Mutations in a nanobody designed against a HIT family hydrolase

The target was a HIT family diadenosine tetraphosphate hydrolase from Actinomycetes.

Target sequence: MSESETGRDTEGPGGTNGTESASETLFERIIAREIPADIVYETDTTLAFRDISPQASTHVLVVPKARHRTVADLAAADPGLLAEVVATAAKVAELEGLHDGYRIVFNTGPDAGQTVFHVHAHVLGGEQLGHFGRSSQ

Starting nanobody (VHH), numbered sequentially along the chain: QVQLVESGGGLVQPGGRLRLSCAASGFLSSFDVVQWYRQSPGTERELVAAIWIGSGLADYGDSVKGRFTISRDNAKTTVYLEMNSLKPEDTATYYCSAWKGDDLYWGRGTQVTVSS

A model of the two together, with the target as the first chain:
């Protein structure tokens, strides 16, 4: 019996190319090694890789391998996995030598700058970080 | 609406070369990542190559490493796939895809046929 001929992603059936929705997120493709990344650390359930547009001397993203859209969704659905994401973030900070401090940030929604709706923690450090919120930092 | 347009496909002999191009209806610099996939009838889509538009970081599927090169122009308006040492098993429809945040866009594909 042949394998399914259709791929996992939506293609623009009916004549348009530029299908806007995908069954997988950008980060799922990085986890699957379909998109290259500078991987810093990996567990059975989490992956850590460098942000390609870093906002600090150390800027690493930590993602659960299972997709959840936001940290609030992850906390409700699988609090244990959220704890693993935070533990991986702390391990990354140790591996990066951030002994004088670091910041773990979860951005939620467009006003917070979330553009990939696959939860990710930003690990920021290696320098004096600016204040939260209203400043242009 | 964003449209991706592939070009450069065609018929070529084994051992030959082709260059595929992928262009968007706007600048590709607004995308994070561009990928090439290929698919023959009766098969699943296979990753060929991926490139981060900003950094130029790239990687390849195992079946094409050393033979294919993905790149983008200086203006970041076009992504190329240079295909060298083409084999009959490279025969497929080649699709460009591009990520902008959660949005994934696909072109309609361009046919590459490698036959003696």
């Amino acid at each position: 019996m042949s394998e399914s001929e259709t791929g996992r992603d939506t293609e623009g059936p009916g004549g348009t190319n530029g299908t806007e929705s995908a069954s997988e997120t950008l980060f799922e493709r990085i986890i699957a090694r379909e998109i290259p990344a500078d991987i810093v650390y990996e567990t059975d359930t989490t992956l850590a890789f460098r942000d390609i547009s870093p906002q600090a001397s150390t800027h690493v993203l930590v993602v659960p391998k299972a997709r959840h859209r936001t940290v609030a969704d992850l906390a409700a659905a699988d609090p244990g996995l959220l704890a693993e994401v935070v533990a991986t973030a702390a391990k990354v900070a140790e591996l990066e030598g951030l002994h004088d401090g670091y910041r773990i940030v979860f951005n939620t929604g467009p006003d917070a700058g979330q553009t990939v709706f696959h939860v990710h923690a930003h690990v920021l450090g290696g320098e004096q970080l600016g204040h939260f919120g209203r400043s242009s930092q | 609406q964003v449209q991706l347009v592939e070009s450069g496909g065609g018929l070529v002999q084994p051992g030959g070369r082709l260059r595929l191009s992928c262009a968007a209806s706007g600048f590709l610099s607004s995308f994070d990542v561009v990928q090439w996939y290929r698919q023959s009838p009766g098969t699943e889509r296979e990753l060929v190559a991926a490139i981060w538009i900003g950094s130029g970081l790239a990687d390849y599927g195992d079946s094409v490493k050393g033979r294919f090169t993905i790149s983008r122009d200086n203006a970041k308006t076009t992504v190329y796939l240079e295909m060298n040492s083409l084999k009959p098993e490279d025969t497929a429809t080649y699709y460009c895809s591009a990520w902008k945040g959660d949005d994934l866009y696909w072109g309609r594909g361009t046919q590459v046929t490698v036959s003696s």

Nothing here rests on a binding measurement; every structure and effect was predicted.

The first candidate, Q35V/W52V/L104F, was predicted to bind far worse than the starting design. In the starting binder, Gln35 of CDR1 hydrogen-bonded to the backbone of target Glu34, and Leu104 of CDR3 touched target Asp9 and Ala22. Trp52 of CDR2 lay against target Ile30, Ile35 and Ile52 and hydrogen-bonded to the Pro36 backbone. The mutant could not be placed reliably. Valine side chains could make neither hydrogen bond, which may have contributed.

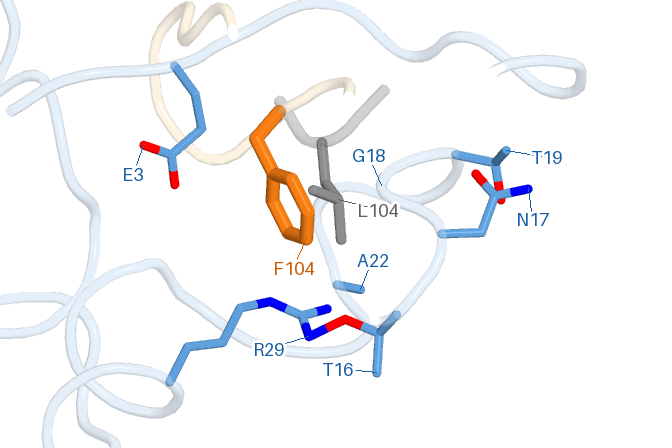
L104F is shown with the old side chain in gray, the new in orange and target residues, including Gly18, Ala22 and Arg29, in blue. Each close-up shows one of several predicted models, with close polar atoms joined by dashes; the text follows the consensus of the predictions, so the two can differ.

L57I, in CDR2, was predicted to weaken binding greatly. Binder Leu57 had rested on target Pro36, and with isoleucine no dependable binding mode emerged. Since size and hydrophobicity were preserved, branching closer to the backbone may have fitted poorly here.

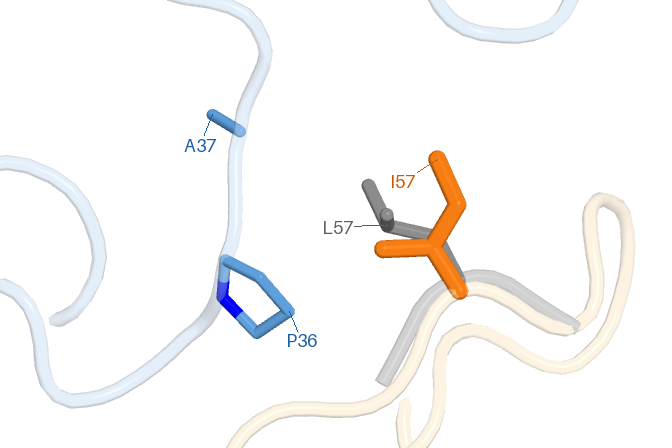
L57I is overlaid on the earlier pose beside target Pro36 and Ala37.

With G54V/G101L/L104R, predicted affinity was much higher, and this candidate became the incumbent. In CDR3, Arg104 traded leucine's contacts with target Asp9 and Ala22 for a salt bridge to Glu24, despite the like charge of target Arg29 nearby. Binder Leu101 settled against target Thr115, which glycine had only grazed, while Val54 in CDR2 made no lasting contact. Binder Tyr37 gained packing against target Glu34 but lost its hydrogen bond to Arg29, and binder Trp52 lost target Ile30. The salt bridge was a plausible source of the gain, although the mutations came together.

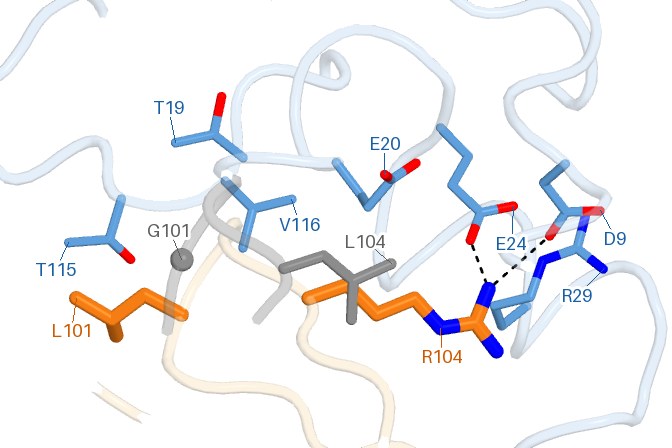
L104R and G101L are shown with target residues including Glu24, Arg29 and Thr115.

K100R, in CDR3, was predicted to be very harmful. Binder Lys100 had no stable target contact and arginine kept its charge, yet the complex could not be modelled with confidence. The contacts did not explain this result.

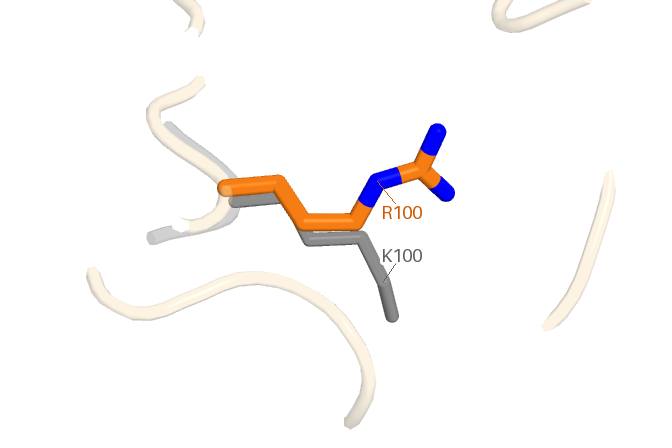
K100R is overlaid on the earlier pose, with no target residue near enough to draw.

Predicted affinity was far lower for W52D/S55E, which had no reliable placement. Binder Trp52 had covered target Ile35, Pro36 and Ile52, and Ser55, also in CDR2, had touched the same Ile52. Carboxylates are costly to remove from water, so two of them probably suited this nonpolar patch badly.

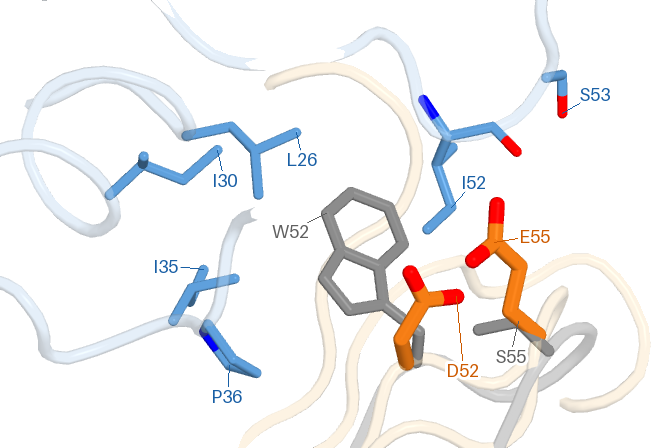
W52D/S55E is overlaid on the earlier pose near target Ile35, Pro36 and Ile52.

V33I/S55K/D103E was predicted to bind much worse than the incumbent. Val33 in CDR1 had sat against target Ile35 and binder Ser55 against target Ile52, while Asp103 in CDR3 only brushed target Ser21. Extra bulk or charge beside the isoleucines might have been responsible, but the modelled complex was too uncertain to tell.

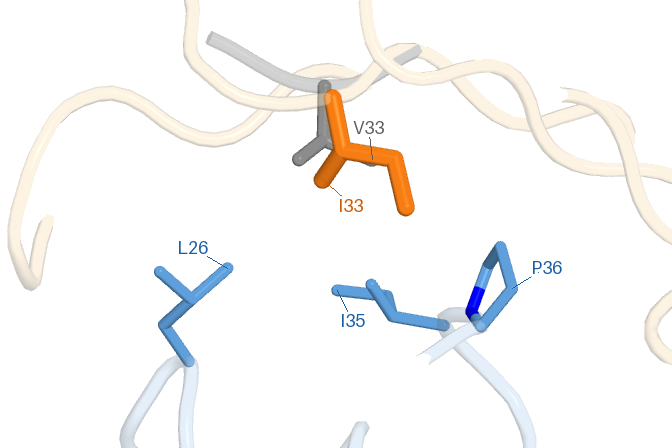
V33I is overlaid on the earlier pose with target Leu26, Ile35 and Pro36.

F31L/S55N was predicted to strengthen binding, and both mutations were carried forward. Position 31 in CDR1 had no persistent contact before or after, and binder Asn55 lay against target Ile52 as serine had. The contact changes came elsewhere: binder Val54 reached target Ile52, and framework Trp106 gained a backbone hydrogen bond with target Gly18 and packing against Glu20, while binder Trp99 lost target Ile35. This suggested an indirect adjustment of the fit, attributable to neither mutation alone.

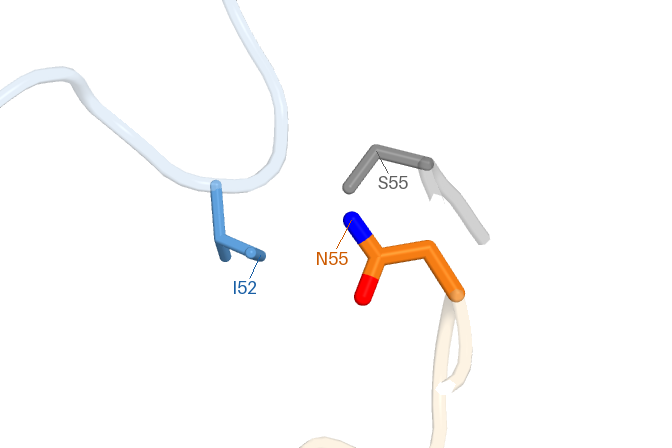
S55N is shown beside target Ile52.

The candidate W52Y/L57I/Y105L was predicted to bind far worse than the new incumbent and gave no trustworthy pose. Binder Trp52 had spanned target Leu26, Ile35, Pro36 and Ile52, binder Leu57 had met target Pro36, and Tyr105 in CDR3 had skimmed target Gly18 and Thr19. Tyrosine may have covered the patch less well than tryptophan, but L57I had already been predicted to be harmful alone.

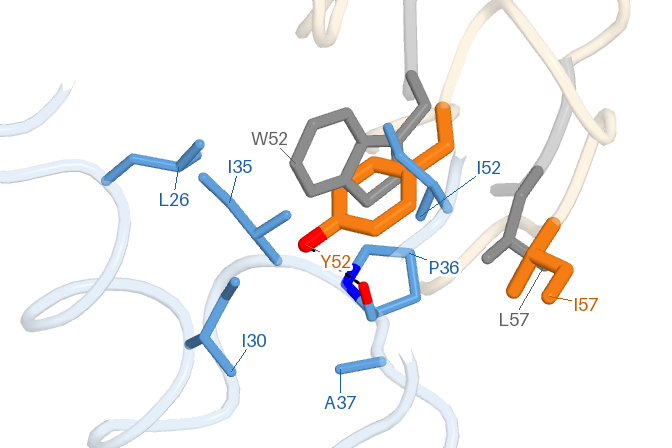
W52Y and L57I are shown with target residues including Leu26, Ile35, Pro36 and Ile52.

K100R, tried again on this incumbent, was predicted to be harmless, with affinity about unchanged, and was not kept. Neither lysine nor arginine engaged the target steadily, though binder Trp106 lost its contacts with target Glu20. The contrast with the earlier attempt could have reflected the changed background or variability in the prediction.

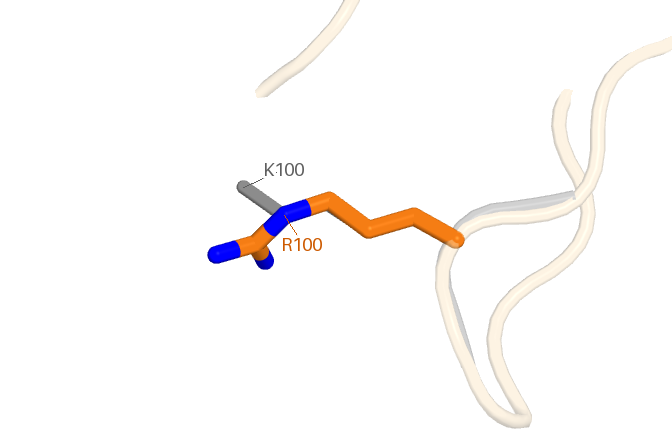
K100R is shown with no target residue close enough to include.

W52R/D102G/R104K was predicted to weaken binding severely, leaving no credible pose. Besides replacing the binder's ring on the hydrophobic patch with a charge, it removed Asp102 of CDR3, which had touched target Val116 and hydrogen-bonded to the Phe117 backbone. Lysine could in principle have kept the salt bridge to target Glu24, but its effect could not be separated from the others.

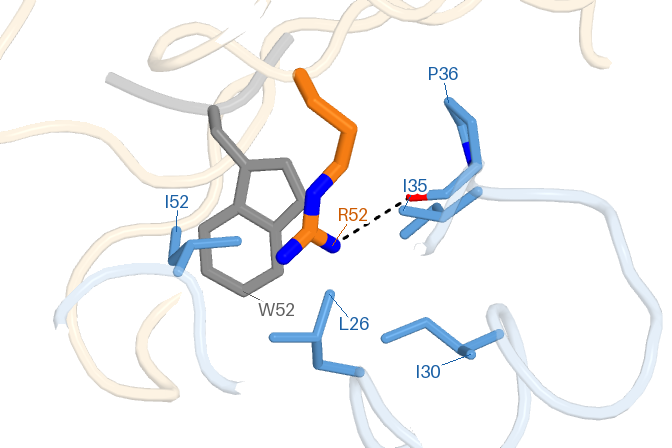
W52R is shown among target Leu26, Ile30, Ile35, Pro36 and Ile52.

For D102I/Y105H, predicted affinity was much lower. Binder Ile102 only grazed target Thr115, having lost aspartate's contacts with Val116 and Phe117, and binder His105 found no steady partner. The nanobody shifted, its Trp99 regaining target Ile35 and its Trp106 losing the backbone bond to target Gly18. An isoleucine side chain cannot hydrogen-bond, so this target loop may have preferred a polar partner.

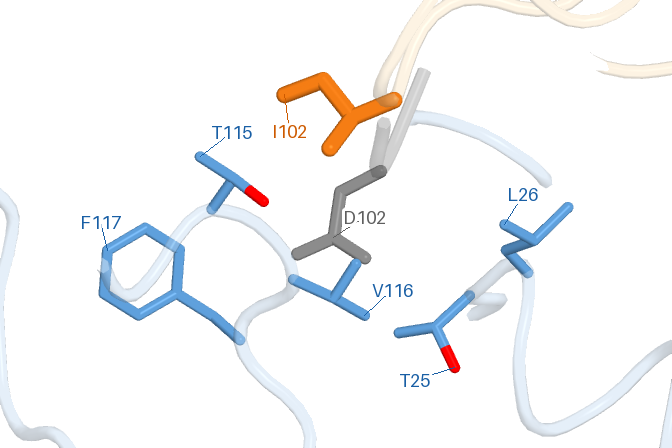
D102I is shown with target residues including Thr115, Val116 and Phe117.

V33D/N55V was predicted to be strongly harmful. Binder Val33 and Asn55 had contacted target Ile35 and Ile52, respectively, and the mutant's position was unresolved. A charge placed against target Ile35 was a likely liability, although the new valine could also have contributed.

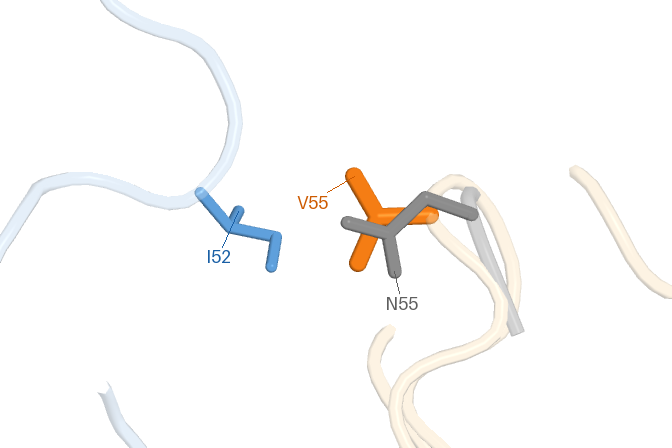
N55V is overlaid on the earlier pose next to target Ile52.

L101G, which restored the original CDR3 glycine, was predicted to be helpful and was taken into the incumbent. Leucine's packing against target Thr115 gave way to faint contacts with Leu26, Thr115 and Val116. Binder Asp102 gained packing against target Phe117, while binder Trp106 lost target Glu20. Glycine's small size or flexibility may have let its neighbour sit better. The result also suggested that G101L had not driven the earlier gain.

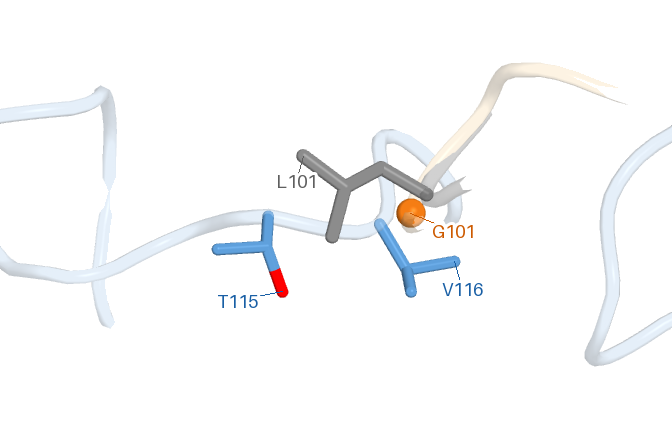
L101G is shown with target Thr115 and Val116.

W99G/D102V was predicted to bind much worse than that incumbent, and no convincing complex emerged. Trp99 in CDR3 had lain across target Glu24, Thr25, Leu26 and Arg29, where a loop meets a helix. Glycine offered no comparable surface, and the valine side chain could not hydrogen-bond to the backbone of target Phe117, so either loss could have mattered.

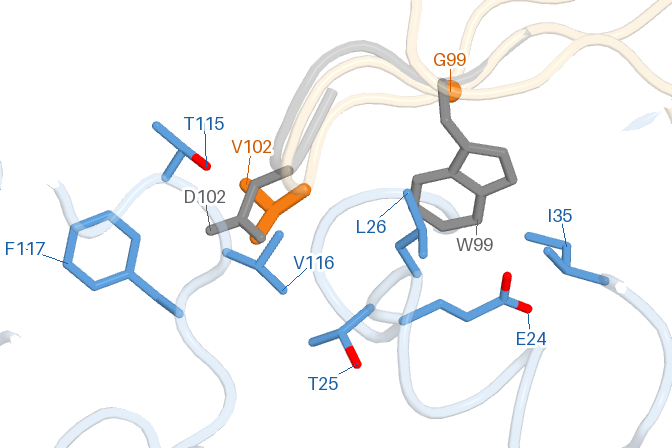
W99G/D102V is overlaid on the earlier pose with target residues including Glu24, Leu26, Val116 and Phe117.

D59Y/W99D/Y105Q gave far lower predicted affinity. Binder Asp99 kept target Leu26 and formed a salt bridge with Arg29, binder Gln105 gained a hydrogen bond to target Thr19, and Tyr59 in CDR2 touched target Pro36 as aspartate had. However, the nanobody moved: its Gln35 and Tyr37 lost their hydrogen bonds to target Glu34, and its Trp52 lost packing against target Pro36. The new polar contacts apparently did not make up for these losses and the missing ring.

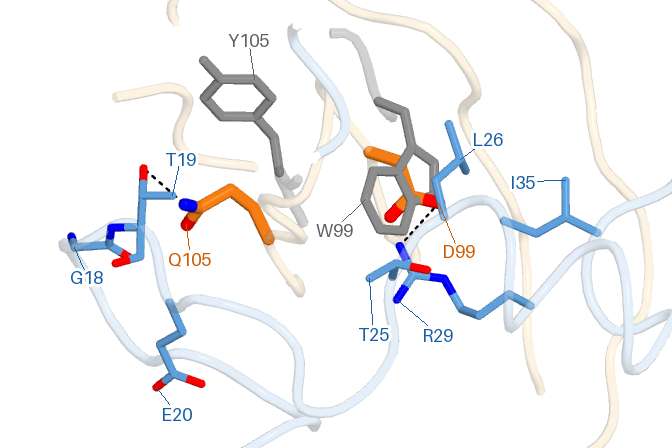
W99D and Y105Q are shown with target residues including Thr19, Leu26 and Arg29.

The best design overall carried F31L/G54V/S55N/L104R. It had a confidently modelled interface and was predicted to bind far better than the starting nanobody.

Final sequence: QVQLVESGGGLVQPGGRLRLSCAASGFLSSLDVVQWYRQSPGTERELVAAIWIVNGLADYGDSVKGRFTISRDNAKTTVYLEMNSLKPEDTATYYCSAWKGDDRYWGRGTQVTVSS

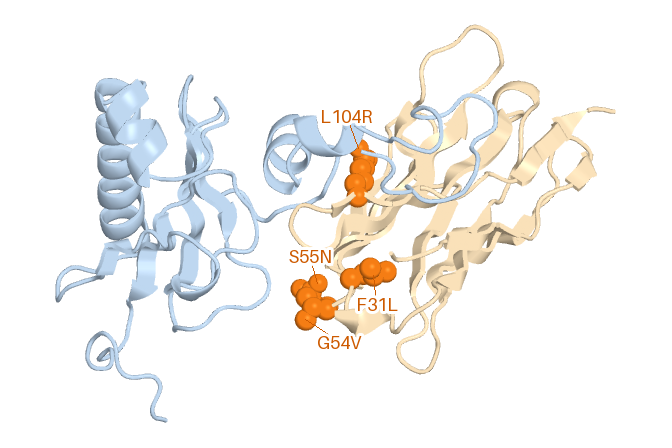
The final complex is shown with the target in pale blue, the binder in pale orange and side chains that differ from the start as orange spheres.

Taken together, the predictions favored large aromatic side chains at two binder positions: Trp52 on the patch formed by target Leu26, Ile30, Ile35, Pro36 and Ile52, and Trp99 against target Glu24, Thr25, Leu26 and Arg29. Around the patch they favored the binder's small nonpolar Val33, leucine at 57 and uncharged Val54 and Asn55. The favored polar pairs were binder Gln35 and Tyr37 with target Glu34, binder Asp102 with the backbone of target Phe117, and binder Arg104 with target Glu24. Glycine was preferred to leucine at binder position 101.

On the binder, the predictions disfavored replacing either tryptophan or Asp102, putting charge at 33, 52 or 55, and using isoleucine at 57. Of these preferences, only those at 57 and 101 rested on single mutations; the rest were inferred from combined mutations and modelled contacts.